Biochemist: The target is an exonuclease domain-containing protein from an Acidimicrobiaceae bacterium, possibly just one domain of it.

Target sequence: MDTSDPIENIPFDEAEFACFDFETTGFSPKRDRVIEVAVVIVQQGKVGETWTTLINPGDDIEVGASHIHGIKREWLEDAPTFAEIVGDLSPLLNNKVLVAHNANFDLGFLRAELSRADLLPKGQLFPHWDTMKAVDYAPTDAISRKLLDVSTAFGIEILNAHEALDDALAVAEIVAAVTPIIGNTIRFNTFSSPPGLVGSCTPVYRPEKS

Starting minibinder: QVVLSEEEEEELFALLEEIEARHQAEFAARGEDVEEAAPDIMEVVAEDFIRYLQENLGYSREEAEEILKLLQKLR

Backbone model:
Amino acid sequence: MDTSDPIENIPFDEAEFACFDFETTGFSPKRDRVIEVAVVIVQQGKVGETWTTLINPGDDIEVGASHIHGIKREWLEDAPTFAEIVGDLSPLLNNKVLVAHNANFDLGFLRAELSRADLLPKGQLFPHWDTMKAVDYAPTDAISRKLLDVSTAFGIEILNAHEALDDALAVAEIVAAVTPIIGNTIRFNTFSSPPGLVGSCTPVYRPEKS
Amino acid sequence: QVVLSEEEEEELFALLEEIEARHQAEFAARGEDVEEAAPDIMEVVAEDFIRYLQENLGYSREEAEEILKLLQKLR
């Protein structure tokens, strides 16, 4: 676990990134819940550690949007809750710059879930970058700002779109690809992530397709 | 299910971004921290966008919600 103080004004090519993706039951962080998370670490332009799990949203939550994310309610029954995964998630985010595609969406859910778990300190900041901005650096013109189209413009293949790990890997590959181009022209502060609960969860994965 | 062309998706996502920027500015004008208020902002943005689709483009509420889900997950 990294216990060092946050870093001020770190350039893009020196920062560590926590690239992440959530699958959710819907569009409202106030009414809907996170049901899958993936995090992929990028350090000095190199994609590294990955972590992913399904997340139990609670008994009274309808799992919507299954035609998008492909997650079935029964897969979530043995999965940890969001509160139970914070002890594993928080160290991955600590002293990183967070990255997501359409980042306000994922950050809104992150805040809502941490708040429900009573684990969101007042004044908590989440320095971040949104890979929708990566279109400015693509070697070919992207057809749109959608993750699949931006990925294609960088020559990155997504095997299973809308699965958290595959989407987070695409985000990470984009960050790796833009790192030598951006260099030190974009700078961030990092942050201390909220402390988690004691212990670690047992991740639950999507059933393998066979 | 609702099917959108790529041009329609881009136009509607740009509208969603515009609505979001307006509500962020309104929350900031009231002295609220936009980042801390993000879940509240996302809720009012969603309702504004859904209402726009219903009133101006003739979608049902269910269709408008599906469009919103698609736009945020098509990212």
């Amino acid at each position: 676990m990294d216990t060092s103080d946050p870093i001020e004004n770190i350039p893009f090519d020196e920062a560590e990134f926590a690239c992440f993706d959530f699958e959710t039951t819907g569009f409202s962080p106030k009414r809907d819940r996170v049901i899958e998370v993936a995090v992929v670490i990028v350090q000095q332009g190199k994609v590294g550690e990955t972590w992913t799990t399904l997340i139990n949203p609670g008994d009274d939550i309808e799992v919507g949007a299954s035609h998008i994310h492909g997650i079935k309610r029964e897969w979530l029954e043995d999965a940890p809750t969001f509160a139970e995964i914070v002890g594993d998630l928080s160290p991955l985010l600590n002293n990183k710059v967070l990255v997501a595609h359409n980042a306000n969406f994922d950050l809104g859910f992150l805040r809502a879930e941490l708040s429900r778990a009573d684990l969101l300190p007042k004044g908590q900041l989440f320095p971040h970058w949104d890979t929708m901005k990566a279109v400015d650096y693509a070697p070919t013109d992207a057809i749109s700002r959608k993750l699949l189209d931006v990925s294609t413009a960088f020559g990155i293949e997504i095997l299973n779109a809308h699965e958290a790990l595959d989407d987070a890997l695409a985000v990470a590959e984009i960050v790796a690809a833009v790192t030598p181009i951006i260099g030190n022209t974009i700078r961030f502060n990092t942050f201390s992530s909220p402390p988690g609960l004691v212990g670690s969860c047992t991740p639950v994965y999507r059933p393998e397709k066979s | 299910q609702v099917v959108l062309s790529e041009e329609e998706e881009e136009e509607l996502f740009a509208l969603l971004e515009e609505i979001e920027a307006r509500h962020q500015a309104e929350f900031a004008a009231r002295g609220e921290d936009v980042e801390e208020a993000a879940p509240d902002i996302m809720e009012v943005v969603a309702e504004d966008f859904i209402r726009y689709l219903q009133e101006n483009l003739g979608y049902s509420r269910e269709e408008a919600e599906e469009i919103l889900k698609l736009l945020q997950k098509l990212r």

How does this 75-residue binder sit?

Structural biologist: It uses three helices. The first lies near target Arg145 and Lys146. The second runs across the target's Phe27 to Arg31 loop and the helix bearing Arg111. The third also covers Phe27, then leads the binder's tail toward target Asp21 and Glu23. The structures are modeled, so every binding effect drawn from them is a prediction. Each step is compared with the reference, the best design so far.

Biochemist: What does P39E do, in the second helix?

Structural biologist: It gives a large predicted loss. Binder Pro39 rests against target Pro29, Lys30, Arg111 and Ala112, and with glutamate the binder cannot be placed reliably. Despite the basic neighbors, this spot probably suits a nonpolar side chain better than a charge.

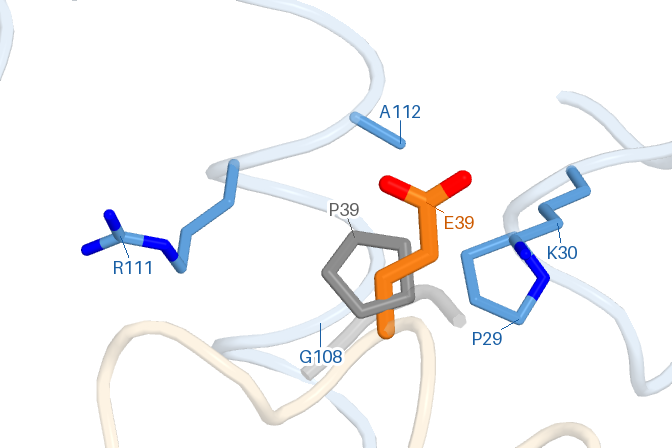
P39E near target Pro29, Lys30, Arg111 and Ala112, with the old side chain gray, the new one orange and target residues blue. Dashes in these pictures mark polar contacts in a single prediction; the description keeps to bonds found in a majority of the models.

Biochemist: And R30A, in the first helix?

Structural biologist: It ranks worse. Neither arginine nor alanine holds a lasting contact with the target, so the interface offers no explanation.

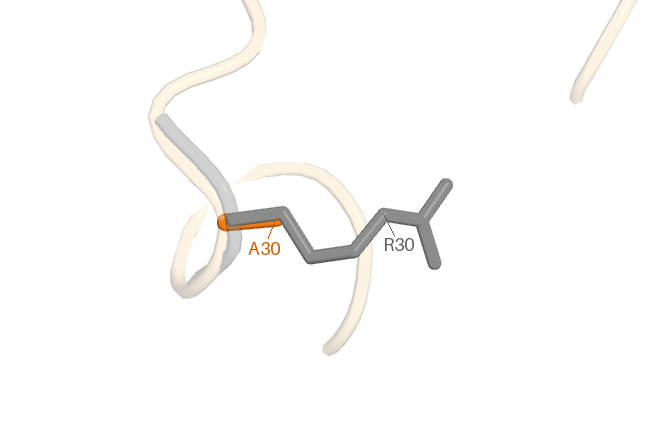
R30A, with no target residue close enough to draw.

Biochemist: What about E65Y, in the third helix?

Structural biologist: The predicted effect is strongly negative. Tyrosine lies against target Phe27, as glutamate does, while binder Lys73 loses a backbone hydrogen bond to target His162. Removing an acid near target Arg31 may be costly, though that is an inference.

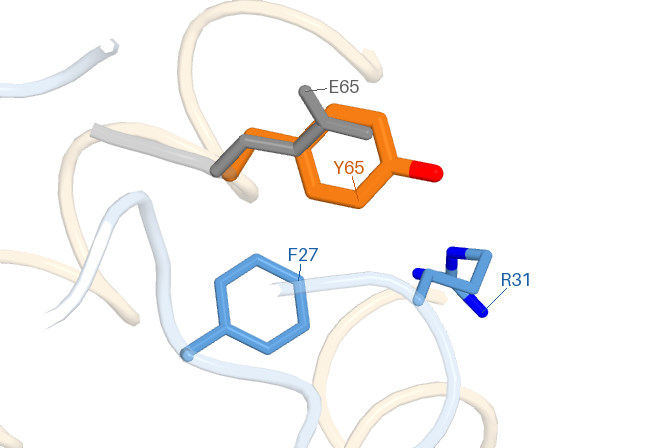
E65Y beside target Phe27 and Arg31.

Biochemist: How do P39G and E66K fare together?

Structural biologist: They rank far worse, with no trustworthy placement. Glycine gives up the proline ring's packing, and lysine replaces a glutamate that hydrogen-bonds to target His67. Either could be responsible.

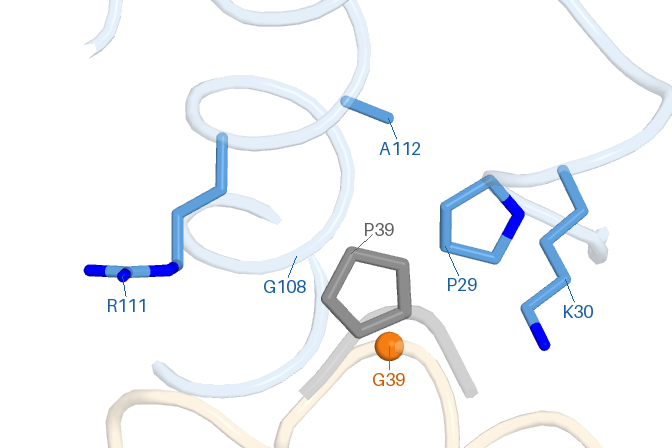
P39G near target Pro29, Lys30, Arg111 and Ala112.

Biochemist: Take E17S with E36L.

Structural biologist: That is a predicted loss. In the first helix, Ser17 drops the salt bridge to target Arg145. In the second, Leu36 trades a hydrogen bond to the target Gly123 backbone for packing against Gly123 and Leu125. Binder Lys73 and Arg75 also lose backbone hydrogen bonds, and the two edits' shares cannot be separated.

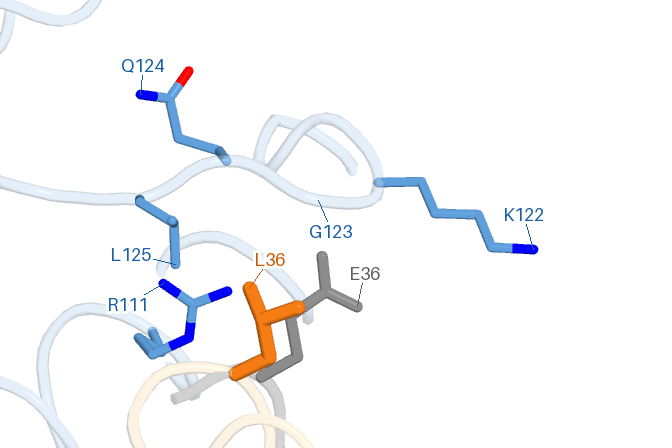
E36L beside target Gly123 and Leu125.

Biochemist: And E17D with Q72L?

Structural biologist: The pair ranks much worse. Binder Asp17 keeps the bridge to target Arg145, and Leu72, in the third helix, adds target Phe27 to the Phe105 contact that glutamine makes. Binder Phe13 shifts from target Met132 toward Lys146, but nothing clearly explains a drop this large.

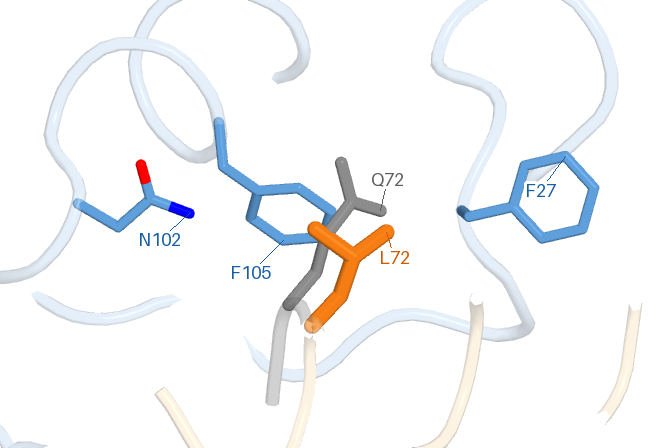
Q72L among target Phe27, Asn102 and Phe105.

Biochemist: What comes of A38E and I50V, both in the second helix?

Structural biologist: A large predicted loss, and the binder's position becomes uncertain. Binder Ala38 only grazes target Gly108 and Arg111, while Ile50 leans on Phe27. An acid may fit poorly against that target helix, or the shorter valine may cover Phe27 less well.

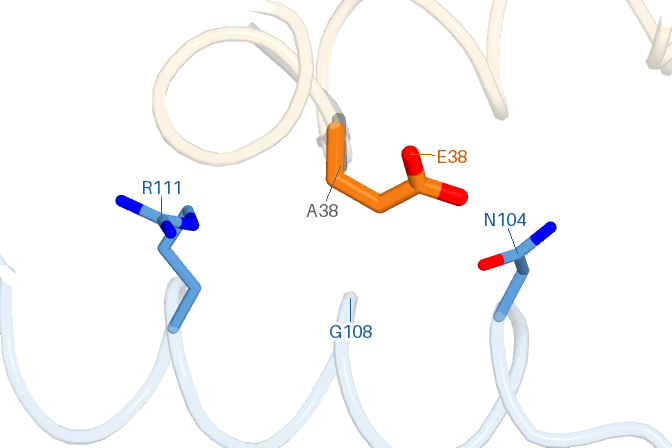
A38E near target Asn104, Gly108 and Arg111.

Biochemist: How about E10F, in the first helix?

Structural biologist: Its predicted effect is sharply negative. Binder Glu10 touches target Ser144, whereas phenylalanine finds no steady partner, and binder Lys73 leaves target Ile68. A bulky ring with nowhere to pack may be the trouble, though the contacts say little.

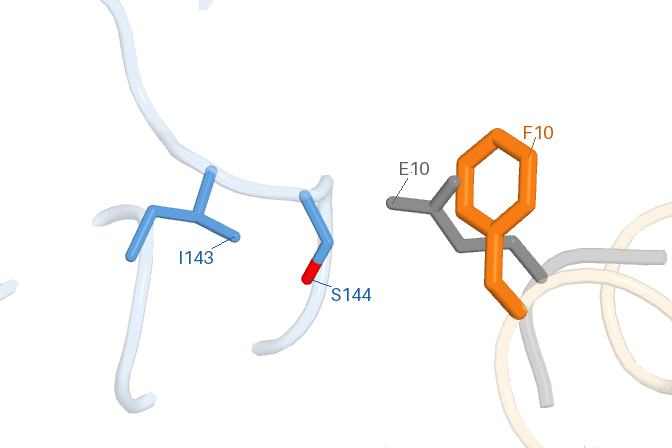
E10F near target Ile143 and Ser144.

Biochemist: And F13L, a turn further along?

Structural biologist: It ranks far worse. Binder Phe13 packs against target Asn102, Met132 and Arg145, but leucine merely brushes Lys146. Binder Glu20 also loses its hydrogen bond to target Asn104, and Lys73 lets go of Phe105 and His162. The ring's reach probably helps seat the binder.

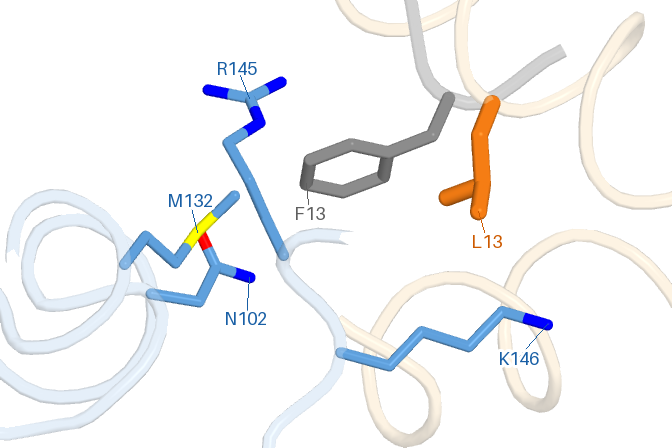
F13L near target Asn102, Met132, Arg145 and Lys146.

Biochemist: What happens with A14R and P39I?

Structural biologist: A predicted gain, and both edits enter the reference. Binder Ile39 packs against target Lys30, Arg111 and Ala112. It offers nonpolar bulk that glutamate and glycine lack, and may suit a helix better than proline. Binder Arg14 replaces an alanine with no steady contact and approaches the like charge of target Arg145, which looks unhelpful. Still, neither edit is tested alone.

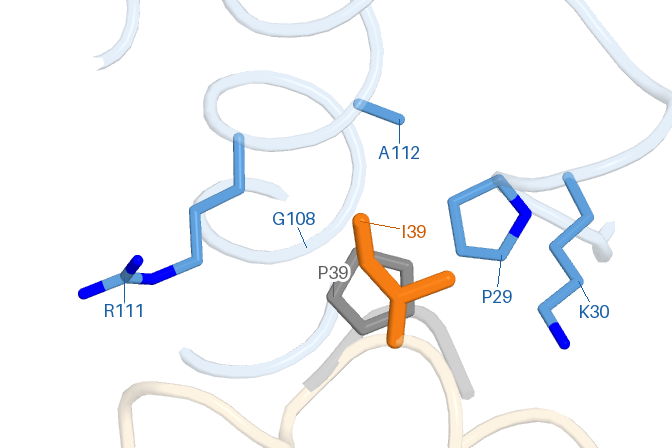
P39I against target Lys30, Arg111 and Ala112.

Biochemist: What does A38R do on that background?

Structural biologist: It ranks better and is carried forward. Where alanine hardly reaches target Arg111, binder Arg38 packs against target Asn104 and hydrogen-bonds to it. That seems to outweigh the loss of binder Glu35's salt bridge to Arg111. Length alone may not suffice, since the design containing Glu38 ranks far worse.

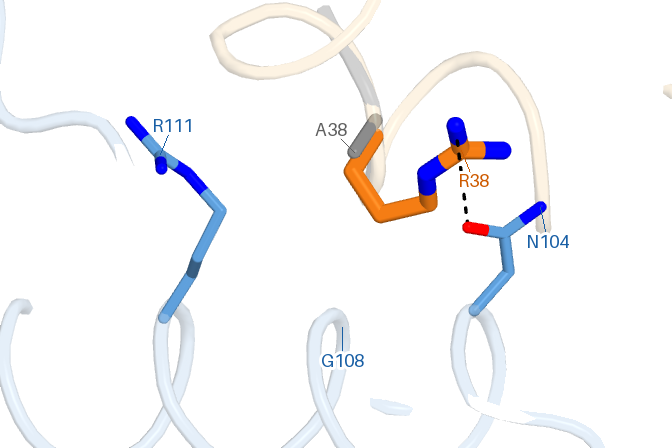
A38R beside target Asn104, Gly108 and Arg111.

Biochemist: Now E36L together with R38L?

Structural biologist: The predicted effect is positive, making this the reference. Binder Leu38 gives up the hydrogen bond but lies across target Asn104, Leu107 and Gly108, where glycine leaves room on the helix surface. Leu36 again swaps its hydrogen bond for packing on target Gly123 and Leu125. Binder Glu35 regains its bridge to Arg111, and Arg14 no longer crowds Arg145, although Glu10 and Glu20 lose polar contacts. Nonpolar coverage plausibly helps, but E36L also appears in an earlier losing pair, so its own value is uncertain.

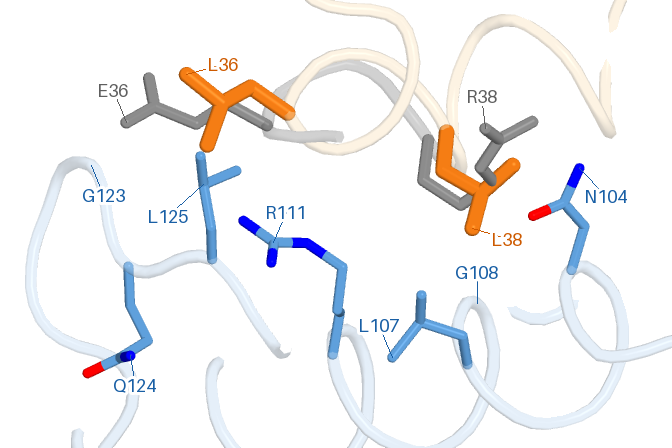
E36L and R38L near target Asn104, Leu107, Gly108, Gly123 and Leu125.

Biochemist: What about E17I with R75S, at the binder's C-terminus?

Structural biologist: They rank about level, so the reference stays. Binder Ile17 loses the bridge to target Arg145 and only skims it and Met132. Ser75 gives up bridges to target Asp21 and Asp106 but hydrogen-bonds to Asn102. Those bridges look dispensable here, unless the edits offset each other.

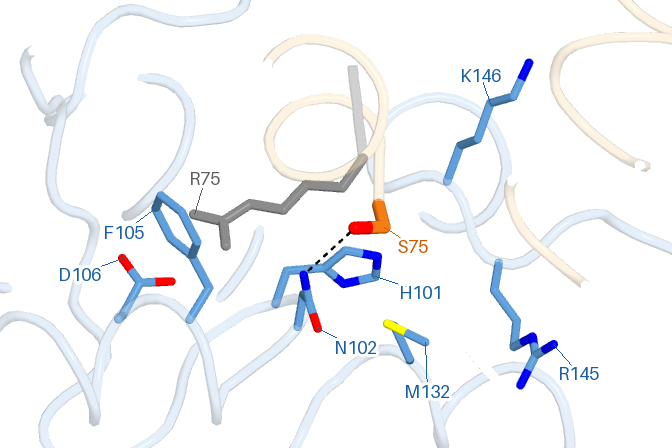
R75S near target Asn102, Phe105 and Asp106.

Biochemist: And K69F, in the third helix?

Structural biologist: That brings a predicted gain and joins the reference. Binder Lys69 lies against target Gly26, while phenylalanine spreads over Thr25, Gly26, Phe27, Ala65 and Ile68. A broad ring probably suits this largely nonpolar patch better than a charged chain. Binder Glu66, Gln72 and Lys73 also pick up hydrogen bonds, though Lys73 loses the one to target His162.

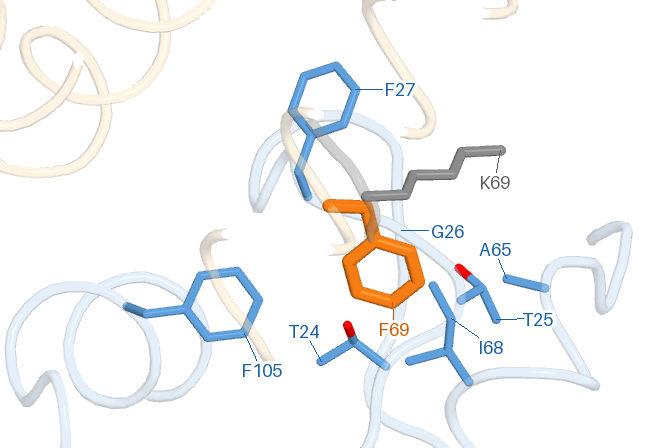
K69F among target Thr25, Gly26, Phe27, Ala65 and Ile68.

Biochemist: How do E10A and L36I compare?

Structural biologist: The predicted effect is roughly neutral, and neither is kept. Binder Glu10 has no steady contact in this reference, nor does alanine, which suggests that phenylalanine's earlier cost comes from its bulk. Ile36 covers target Gly123 and Leu125 just as leucine does.

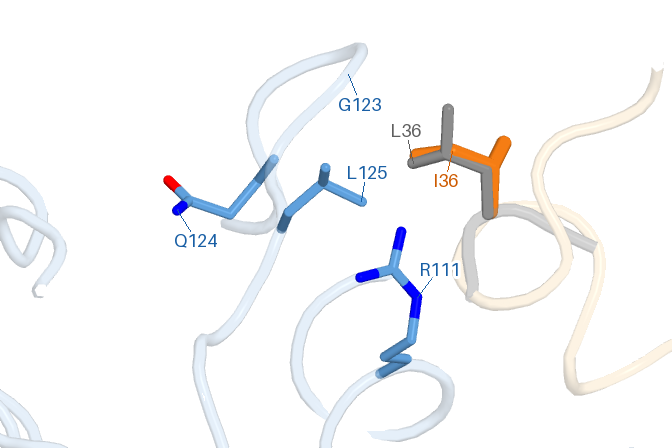
L36I beside target Gly123 and Leu125.

Biochemist: And E9V with L70M?

Structural biologist: There is no clear predicted gain or loss, so the reference holds. Binder Val9 loses the salt bridge to target Lys146, but neighboring Glu10 takes it up, perhaps compensating. In the third helix, Met70 is as marginal against target Ile68 as leucine is.

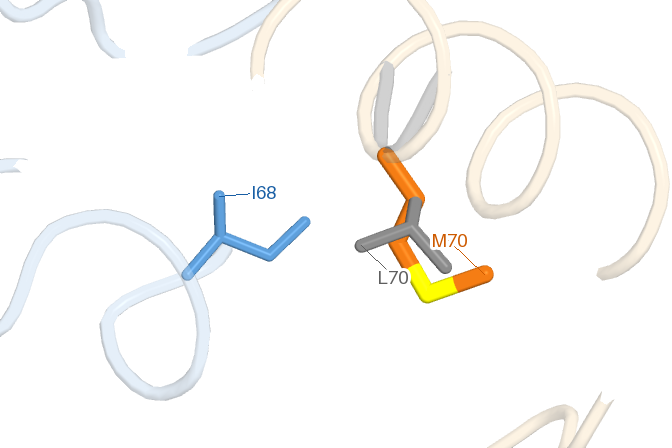
L70M near target Ile68.

Biochemist: Which design is best overall?

Structural biologist: The one carrying A14R, E36L, A38L, P39I and K69F. It ranks far better than the start, and its interface is predicted with confidence.

Final sequence: QVVLSEEEEEELFRLLEEIEARHQAEFAARGEDVELALIDIMEVVAEDFIRYLQENLGYSREEAEEILFLLQKLR

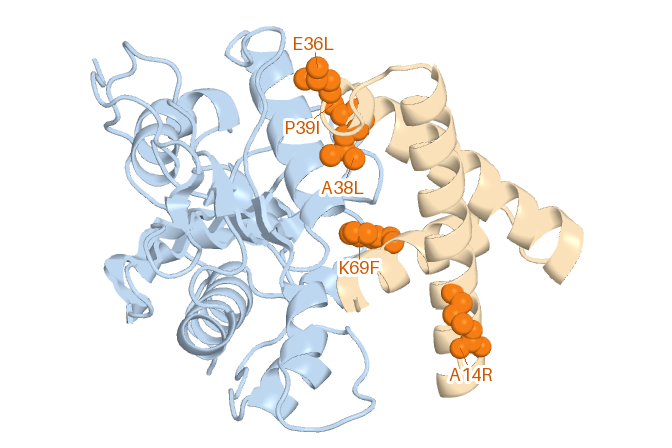
The final complex, with the target pale blue, the binder pale orange and side chains that differ from the start as orange spheres.

Biochemist: So what does this target want from a binder?

Structural biologist: The predictions favor nonpolar coverage of two regions. One is the target's Phe27 loop with nearby Ala65 and Ile68, met by an aromatic ring at binder position 69 and by Ala46, Ile50 and Leu68. The other runs from target Asn104 to Ala112 and across to Leu125, met by leucine at binder position 38, isoleucine at 39 and either at 36, though those edits arrive in pairs. Arginine at 38 also improves on alanine.

Around these regions, the models favor keeping binder Phe13 and Glu65. The best design also retains binder Glu35 against target Arg111, Asp40 against Lys30, Glu43 against Arg31 and Lys73 against Glu23, none tested directly. The bridges from binder positions 9, 17 and 75 seem more negotiable.

The predictions argue against glutamate at binder position 39, a bulky ring at 10, tyrosine at 65, leucine at 13 and alanine at 30. Glycine at 39, glutamate at 38 and leucine at 72 are suspect too, but each is seen only alongside another edit.